# A helical minibinder against an Alloalcanivorax phosphatase

The starting design is a 90-residue minibinder that lays its second and third helices across the loops and helices of its target, a TIGR01244 family phosphatase from Alloalcanivorax. All structures and effects on binding described here come from computation, not experiment.

Target sequence: MSDVTHLTPDLAVSPQLRPEDMAGLARAGFRVVINNRPDGESEDQPDHRTMEEAARAAGLAYHYQPVVASEIDDDDARRFAELIRQQPGPVLAFCRTGNRCGKLWERARTLNP

Starting binder: MSLREKVERAFERMYRIAKSLSPKAARKIRRYREFALKAIEKKGEGSKLARMLIEIGRRELVRALVRKGKASREEAERIAERIMRKAGLR

At one end of the site, the binder's K24, K28, R31 and R67 form salt bridges with an acidic patch made of the target's E71, D73, D75 and D76. In the middle, binder Y32 and F35 cover target V68 and E71. At the other end, binder K48, L49, M52 and I56 lie along the target's P38–G40 loop and neighboring P66.

## K to Q at position 28, R to E at position 31, L to E at position 49

The interface after these swaps is plausibly less stable, and the model cannot place the binder reliably. Binder K28 and R31 lose the charges that pair with target D73, D76 and E71, while E49 brings a carboxylate toward an already acidic loop. Repulsion is a reasonable suspect.

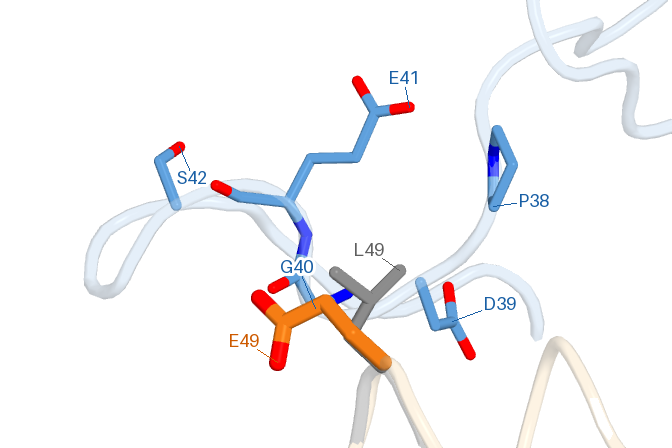
L to E at position 49, overlaid on the earlier pose by target P38–S42, with the old side chain gray, the new one orange and the target blue. In every panel, a dashed line is a polar contact in that particular model; some don't hold up in repeat predictions, and the text doesn't count them.

## K to Q at position 28, R to A at position 31

This mutant is computed to be worse than the running best, again without a dependable pose. No acid is added, so simply giving up the salt bridges and R31's packing on target E71 may be enough.

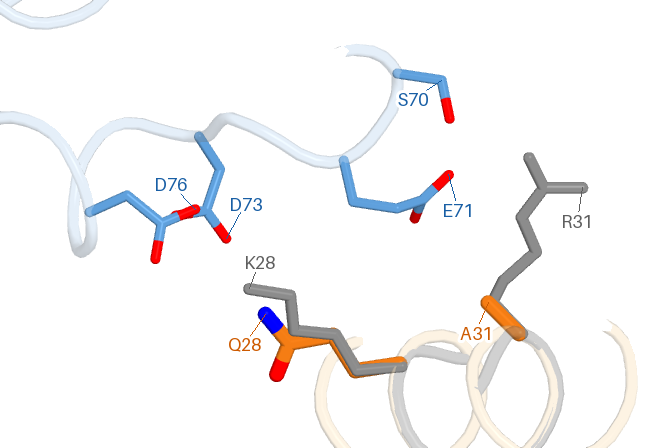
K to Q at position 28 and R to A at position 31, overlaid on the earlier pose near target E71, D73 and D76.

## L to V at position 49, I to T at position 56, R to Y at position 67

Predicted affinity moves downward, and the binding mode is uncertain. Smaller side chains may cover target G40, P38 and P66 less well, and tyrosine cannot replace binder R67's salt bridge to target D75.

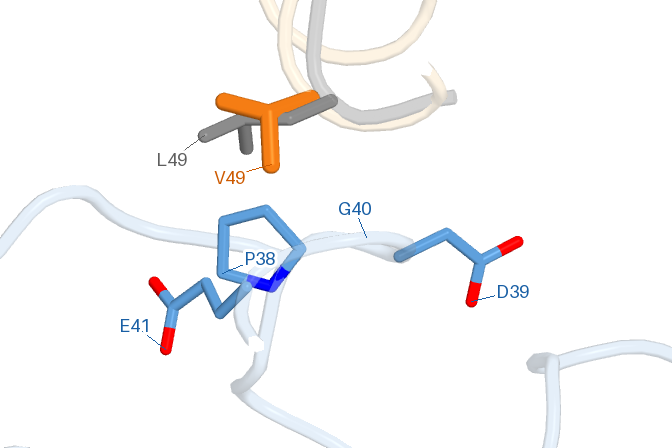
L to V at position 49, overlaid on the earlier pose beside target P38–E41.

## R to S at position 31, K to T at position 48

These swaps likely disfavor complex formation, and no convincing pose emerges. Both replace long, basic side chains with short, neutral ones, which probably cannot reach target E71 and G40 as before.

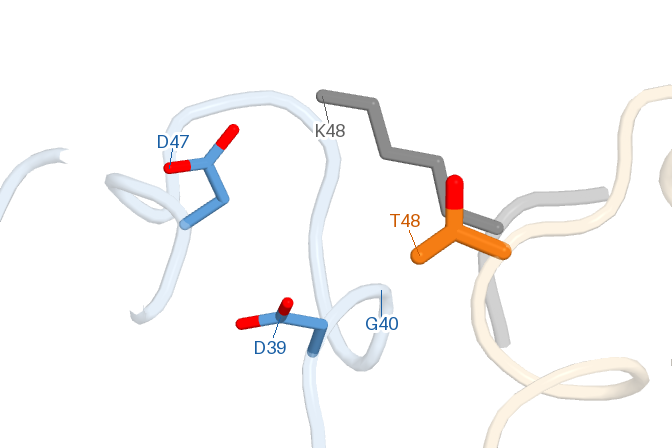
K to T at position 48, with target D39, G40 and D47.

## F to D at position 35, R to H at position 67

The modelled interface is less stable, its geometry unresolved. Aspartate puts negative charge where the binder's ring rests on target V68 and E71, and mostly neutral histidine is a doubtful partner for target D75.

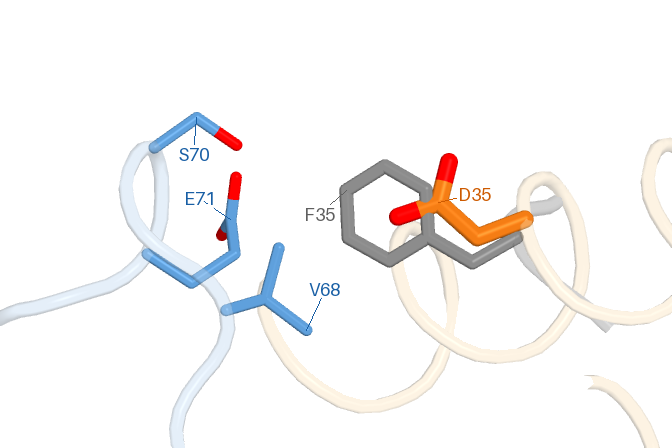
F to D at position 35, overlaid on the earlier pose near target V68, S70 and E71.

## R to D at position 31, F to N at position 35

Against the running best, the prediction is worse, with no reliable placement. Both original binder residues pack on target E71, and the reversed charge at 31 could now repel it.

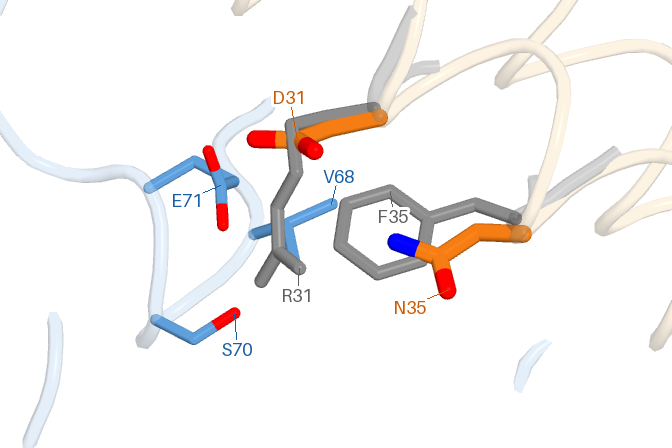
R to D at position 31 and F to N at position 35, overlaid on the earlier pose near target V68 and E71.

## R to K at position 31, F to K at position 35

Expected affinity falls, and the pose is again uncertain. Positive charge alone does not seem to satisfy target E71. Lysine lacks both arginine's broad guanidinium group and the ring that covers target V68, though either loss could be responsible.

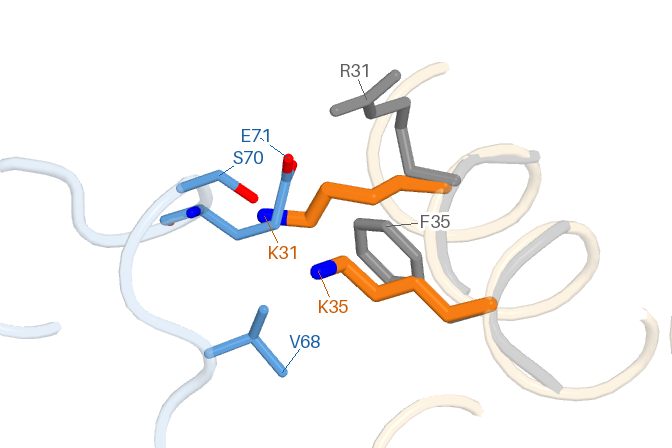
R to K at position 31 and F to K at position 35, overlaid on the earlier pose near target V68 and E71.

## F to W at position 35, R to P at position 59, R to Q at position 67

This combination likely disfavors the complex, which cannot be modelled with confidence. Binder R59 only grazes target Y64 and P66, but proline could distort its helix. Tryptophan may crowd target V68, and glutamine forfeits the salt bridge to D75.

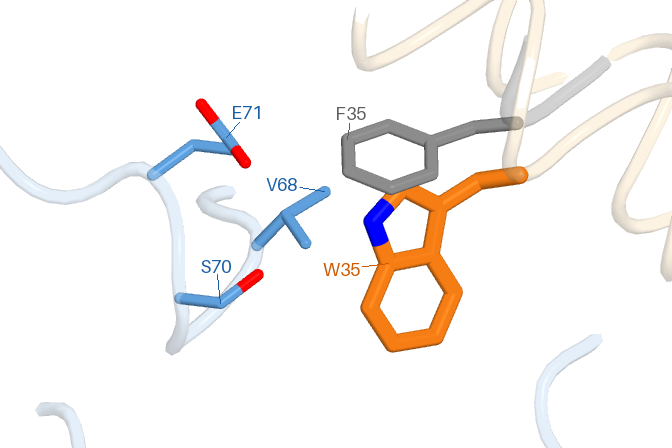
F to W at position 35, with target V68, S70 and E71.

## F to S at position 35, L to F at position 53

The interface is plausibly far more stable, and this mutant becomes the running best. Binder S35 makes no lasting contact, but F53 packs on target V68, which leucine only brushes, so the other helix now supplies the ring.

The pose shifts too. Binder K28 gains packing on target E71, M52 trades target Y64 for G40 and E41, and L49 eases off G40. The improvement may come from this reseating, and neither swap can be credited alone.

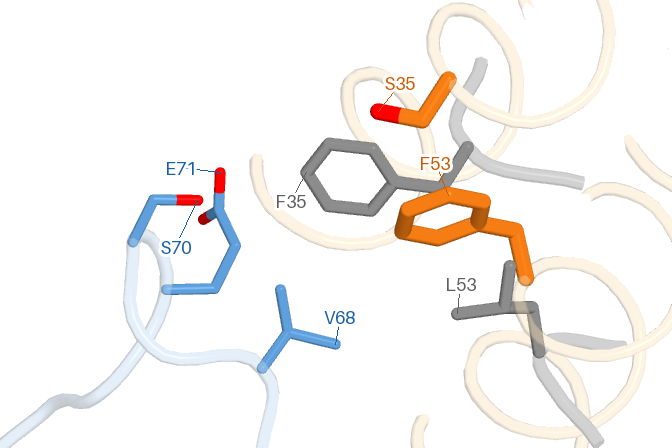
F to S at position 35 and L to F at position 53, with target V68, S70 and E71.

## K to H at position 28, L to N at position 49, I to M at position 56

The computed result is far worse than the running best, with no trustworthy pose. Histidine probably cannot match binder K28, which bonds to the backbone of target E71 and pairs with D73 and D76. Flexible methionine may also fit target P38, P66 and V68 less snugly, while L49 has little contact to lose.

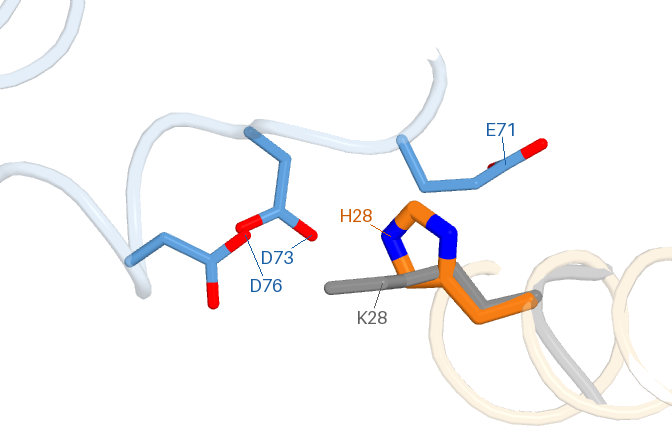
K to H at position 28, overlaid on the earlier pose near target E71, D73 and D76.

## K to R at position 28, F to Y at position 53, I to E at position 56

Predicted affinity drops sharply, and the binder finds no clear placement. Arginine preserves the charge, so suspicion falls more on the binder's new hydroxyl and carboxylate, which face the nonpolar surface of target P38, P66 and V68.

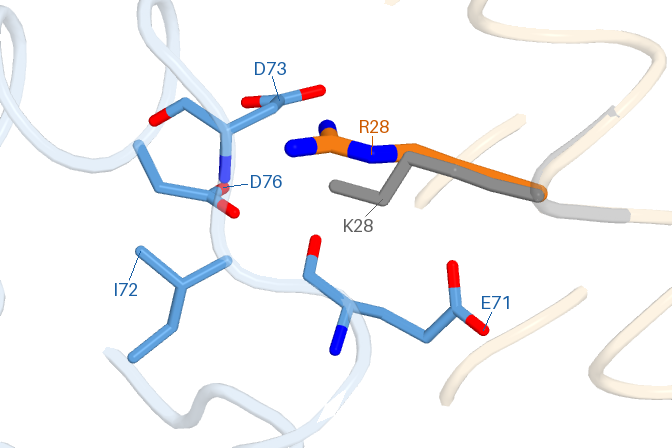
K to R at position 28, overlaid on the earlier pose near target E71, I72, D73 and D76.

## K to P at position 48, M to F at position 52, R to E at position 63

These swaps likely disfavor binding strongly, leaving the pose undetermined. Binder K48 and R63 give up salt bridges to target E43 and D76, which may outweigh removing the like charge near target R79. A rigid ring at 52 may also crowd the target's P38–E41 loop.

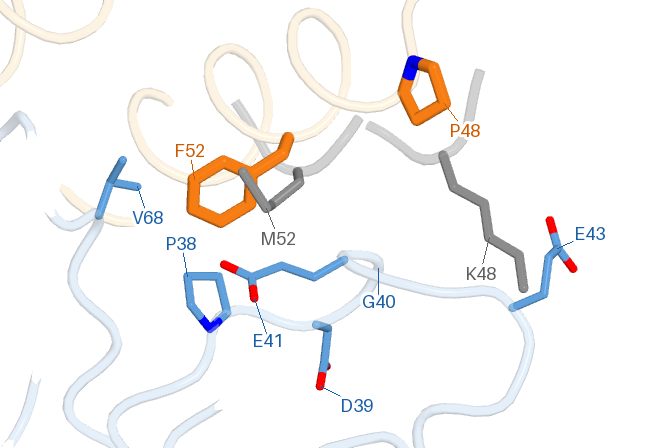
K to P at position 48 and M to F at position 52, with target P38–E41, E43 and V68.

## K to R at position 28, M to S at position 52, I to A at position 54

The interface is plausibly more stable, and all three swaps join the running best. Binder R28 keeps the backbone bond to target E71 and the bridges to D73 and D76, although it stops packing on E71 and approaches positively charged R79. Binder S52 exchanges broad packing for a hydrogen bond to the target's D39 backbone, and L49 settles back onto G40.

Position 54 has no steady contact either way, and binder I56, R59 and R67 lose some packing. The new hydrogen bond is an appealing explanation, but it is not tested alone.

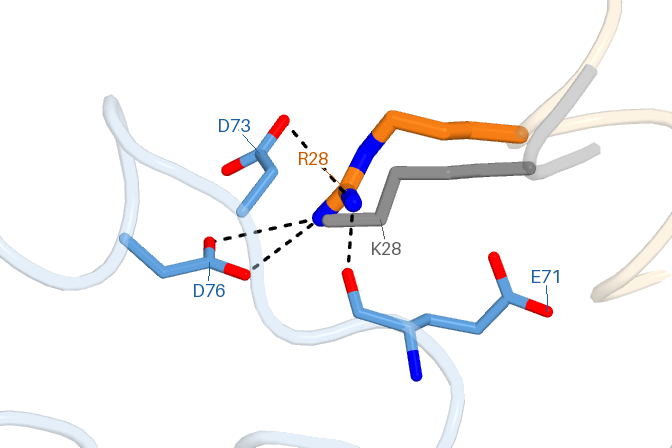
K to R at position 28, with target E71, D73 and D76.

## K to E at position 24, R to G at position 28, L to A at position 49

This mutant is predicted to be far worse than the running best, and its pose is unreliable. Binder E24 now faces target D75 with a like charge, glycine cannot bridge to D73 and D76, and alanine offers G40 less cover. Losing hold of the acidic patch seems the likeliest cause.

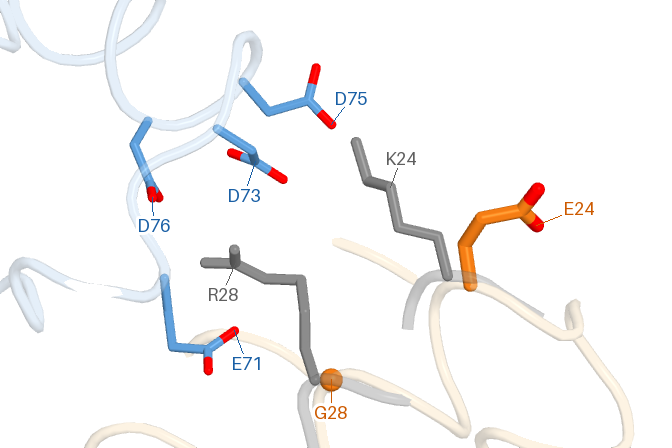
K to E at position 24 and R to G at position 28, overlaid on the earlier pose near target E71, D73, D75 and D76.

## I to L at position 56, R to E at position 82

Computed affinity hardly moves, so neither swap is kept. Binder L56 holds target P66 but releases P38, and position 82 stays off the interface. Binder L49 and R59 gain packing on target E41 and P66 while Y32 loses V68, changes that may roughly cancel.

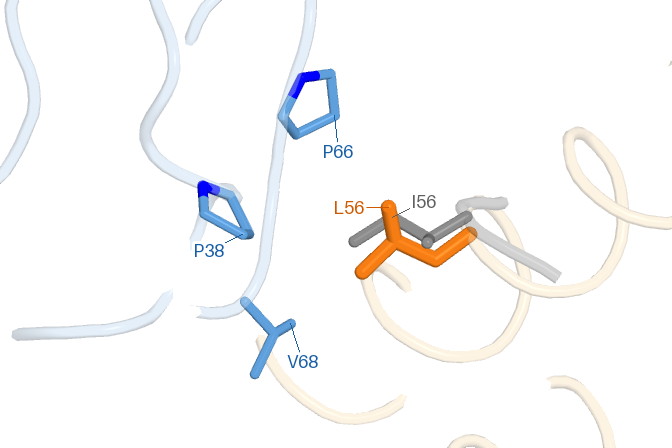
I to L at position 56, with target P38, P66 and V68.

## S to Y at position 35, V to A at position 62

This pair likely favors complex formation and is carried forward. Where serine makes no steady contact, binder Y35 packs on target V68 and E71 and hydrogen-bonds to S70 and E71. Binder K48 also gains packing on target D39 and G40, and R28 moves clear of R79, though binder E60 nears target D76. Position 62 lies off the interface, so tyrosine is the probable, if unproven, contributor.

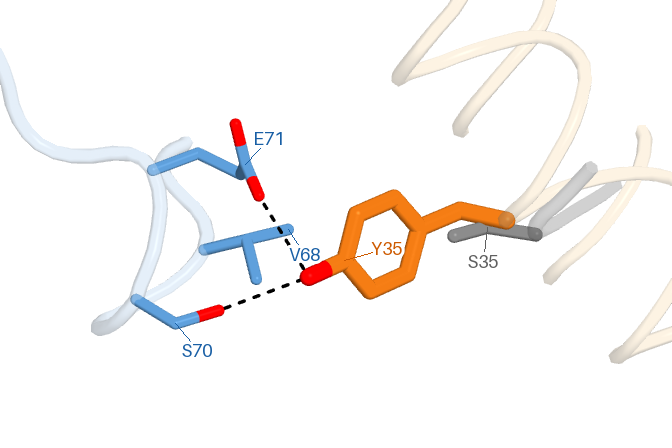
S to Y at position 35, with target V68, S70 and E71.

## Y to F at position 35, L to R at position 49, R to E at position 51

The modelled interface is far less stable, and the running best stands. Binder F35 still packs on target E71 but loses V68 and the hydrogen bonds. Binder R49 only skims the loop where leucine covers target G40 and E41, K48 slips off D39, and position 51 makes no steady contact. The missing hydroxyl and the lost leucine may both matter.

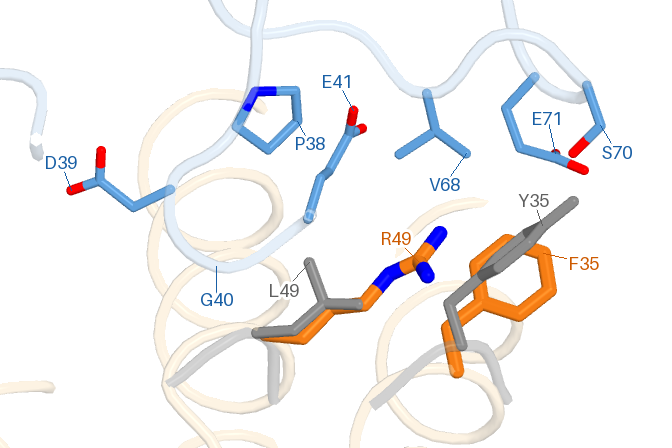
Y to F at position 35 and L to R at position 49, with target P38–E41, V68, S70 and E71.

## The final design

The best design overall carries R28, Y35, S52, F53, A54 and A62. It is predicted to bind far better than the start, with a confidently modelled interface.

Final binder: MSLREKVERAFERMYRIAKSLSPKAARRIRRYREYALKAIEKKGEGSKLARSFAEIGRRELARALVRKGKASREEAERIAERIMRKAGLR

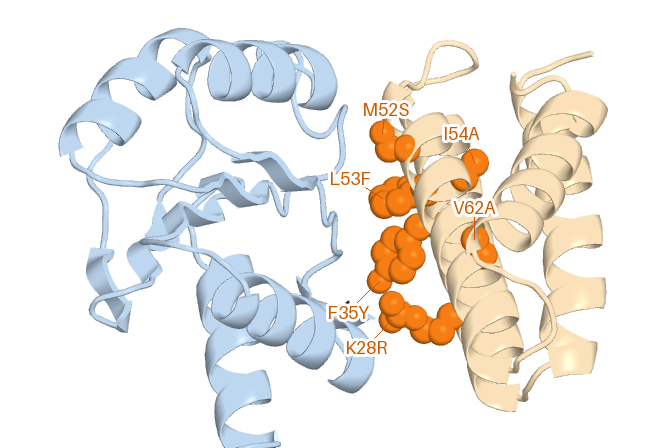
The final complex, with the target pale blue, the binder pale orange and side chains changed from the start as orange spheres.

## What this target wants

The predictions favor long, basic side chains at binder positions 24, 28, 31 and 67, facing target E71, D73, D75 and D76. Position 28 accommodates lysine or arginine, while every mutant that replaces R31 or R67 fares worse, always alongside other swaps.

Around target V68 they favor phenylalanine at binder position 53 and tyrosine at 35, where the hydroxyl can reach target S70 and E71. Along the target's P38–E41 loop and P66, they favor lysine at 48, leucine at 49, a small hydrogen-bonding serine at 52, and isoleucine or leucine at 56.

They argue against acids facing the acidic patch, polar replacements at 49 and 56, and prolines in the contacting helices. Because no swap is tested alone, the evidence is firmer for these combinations than for any single residue.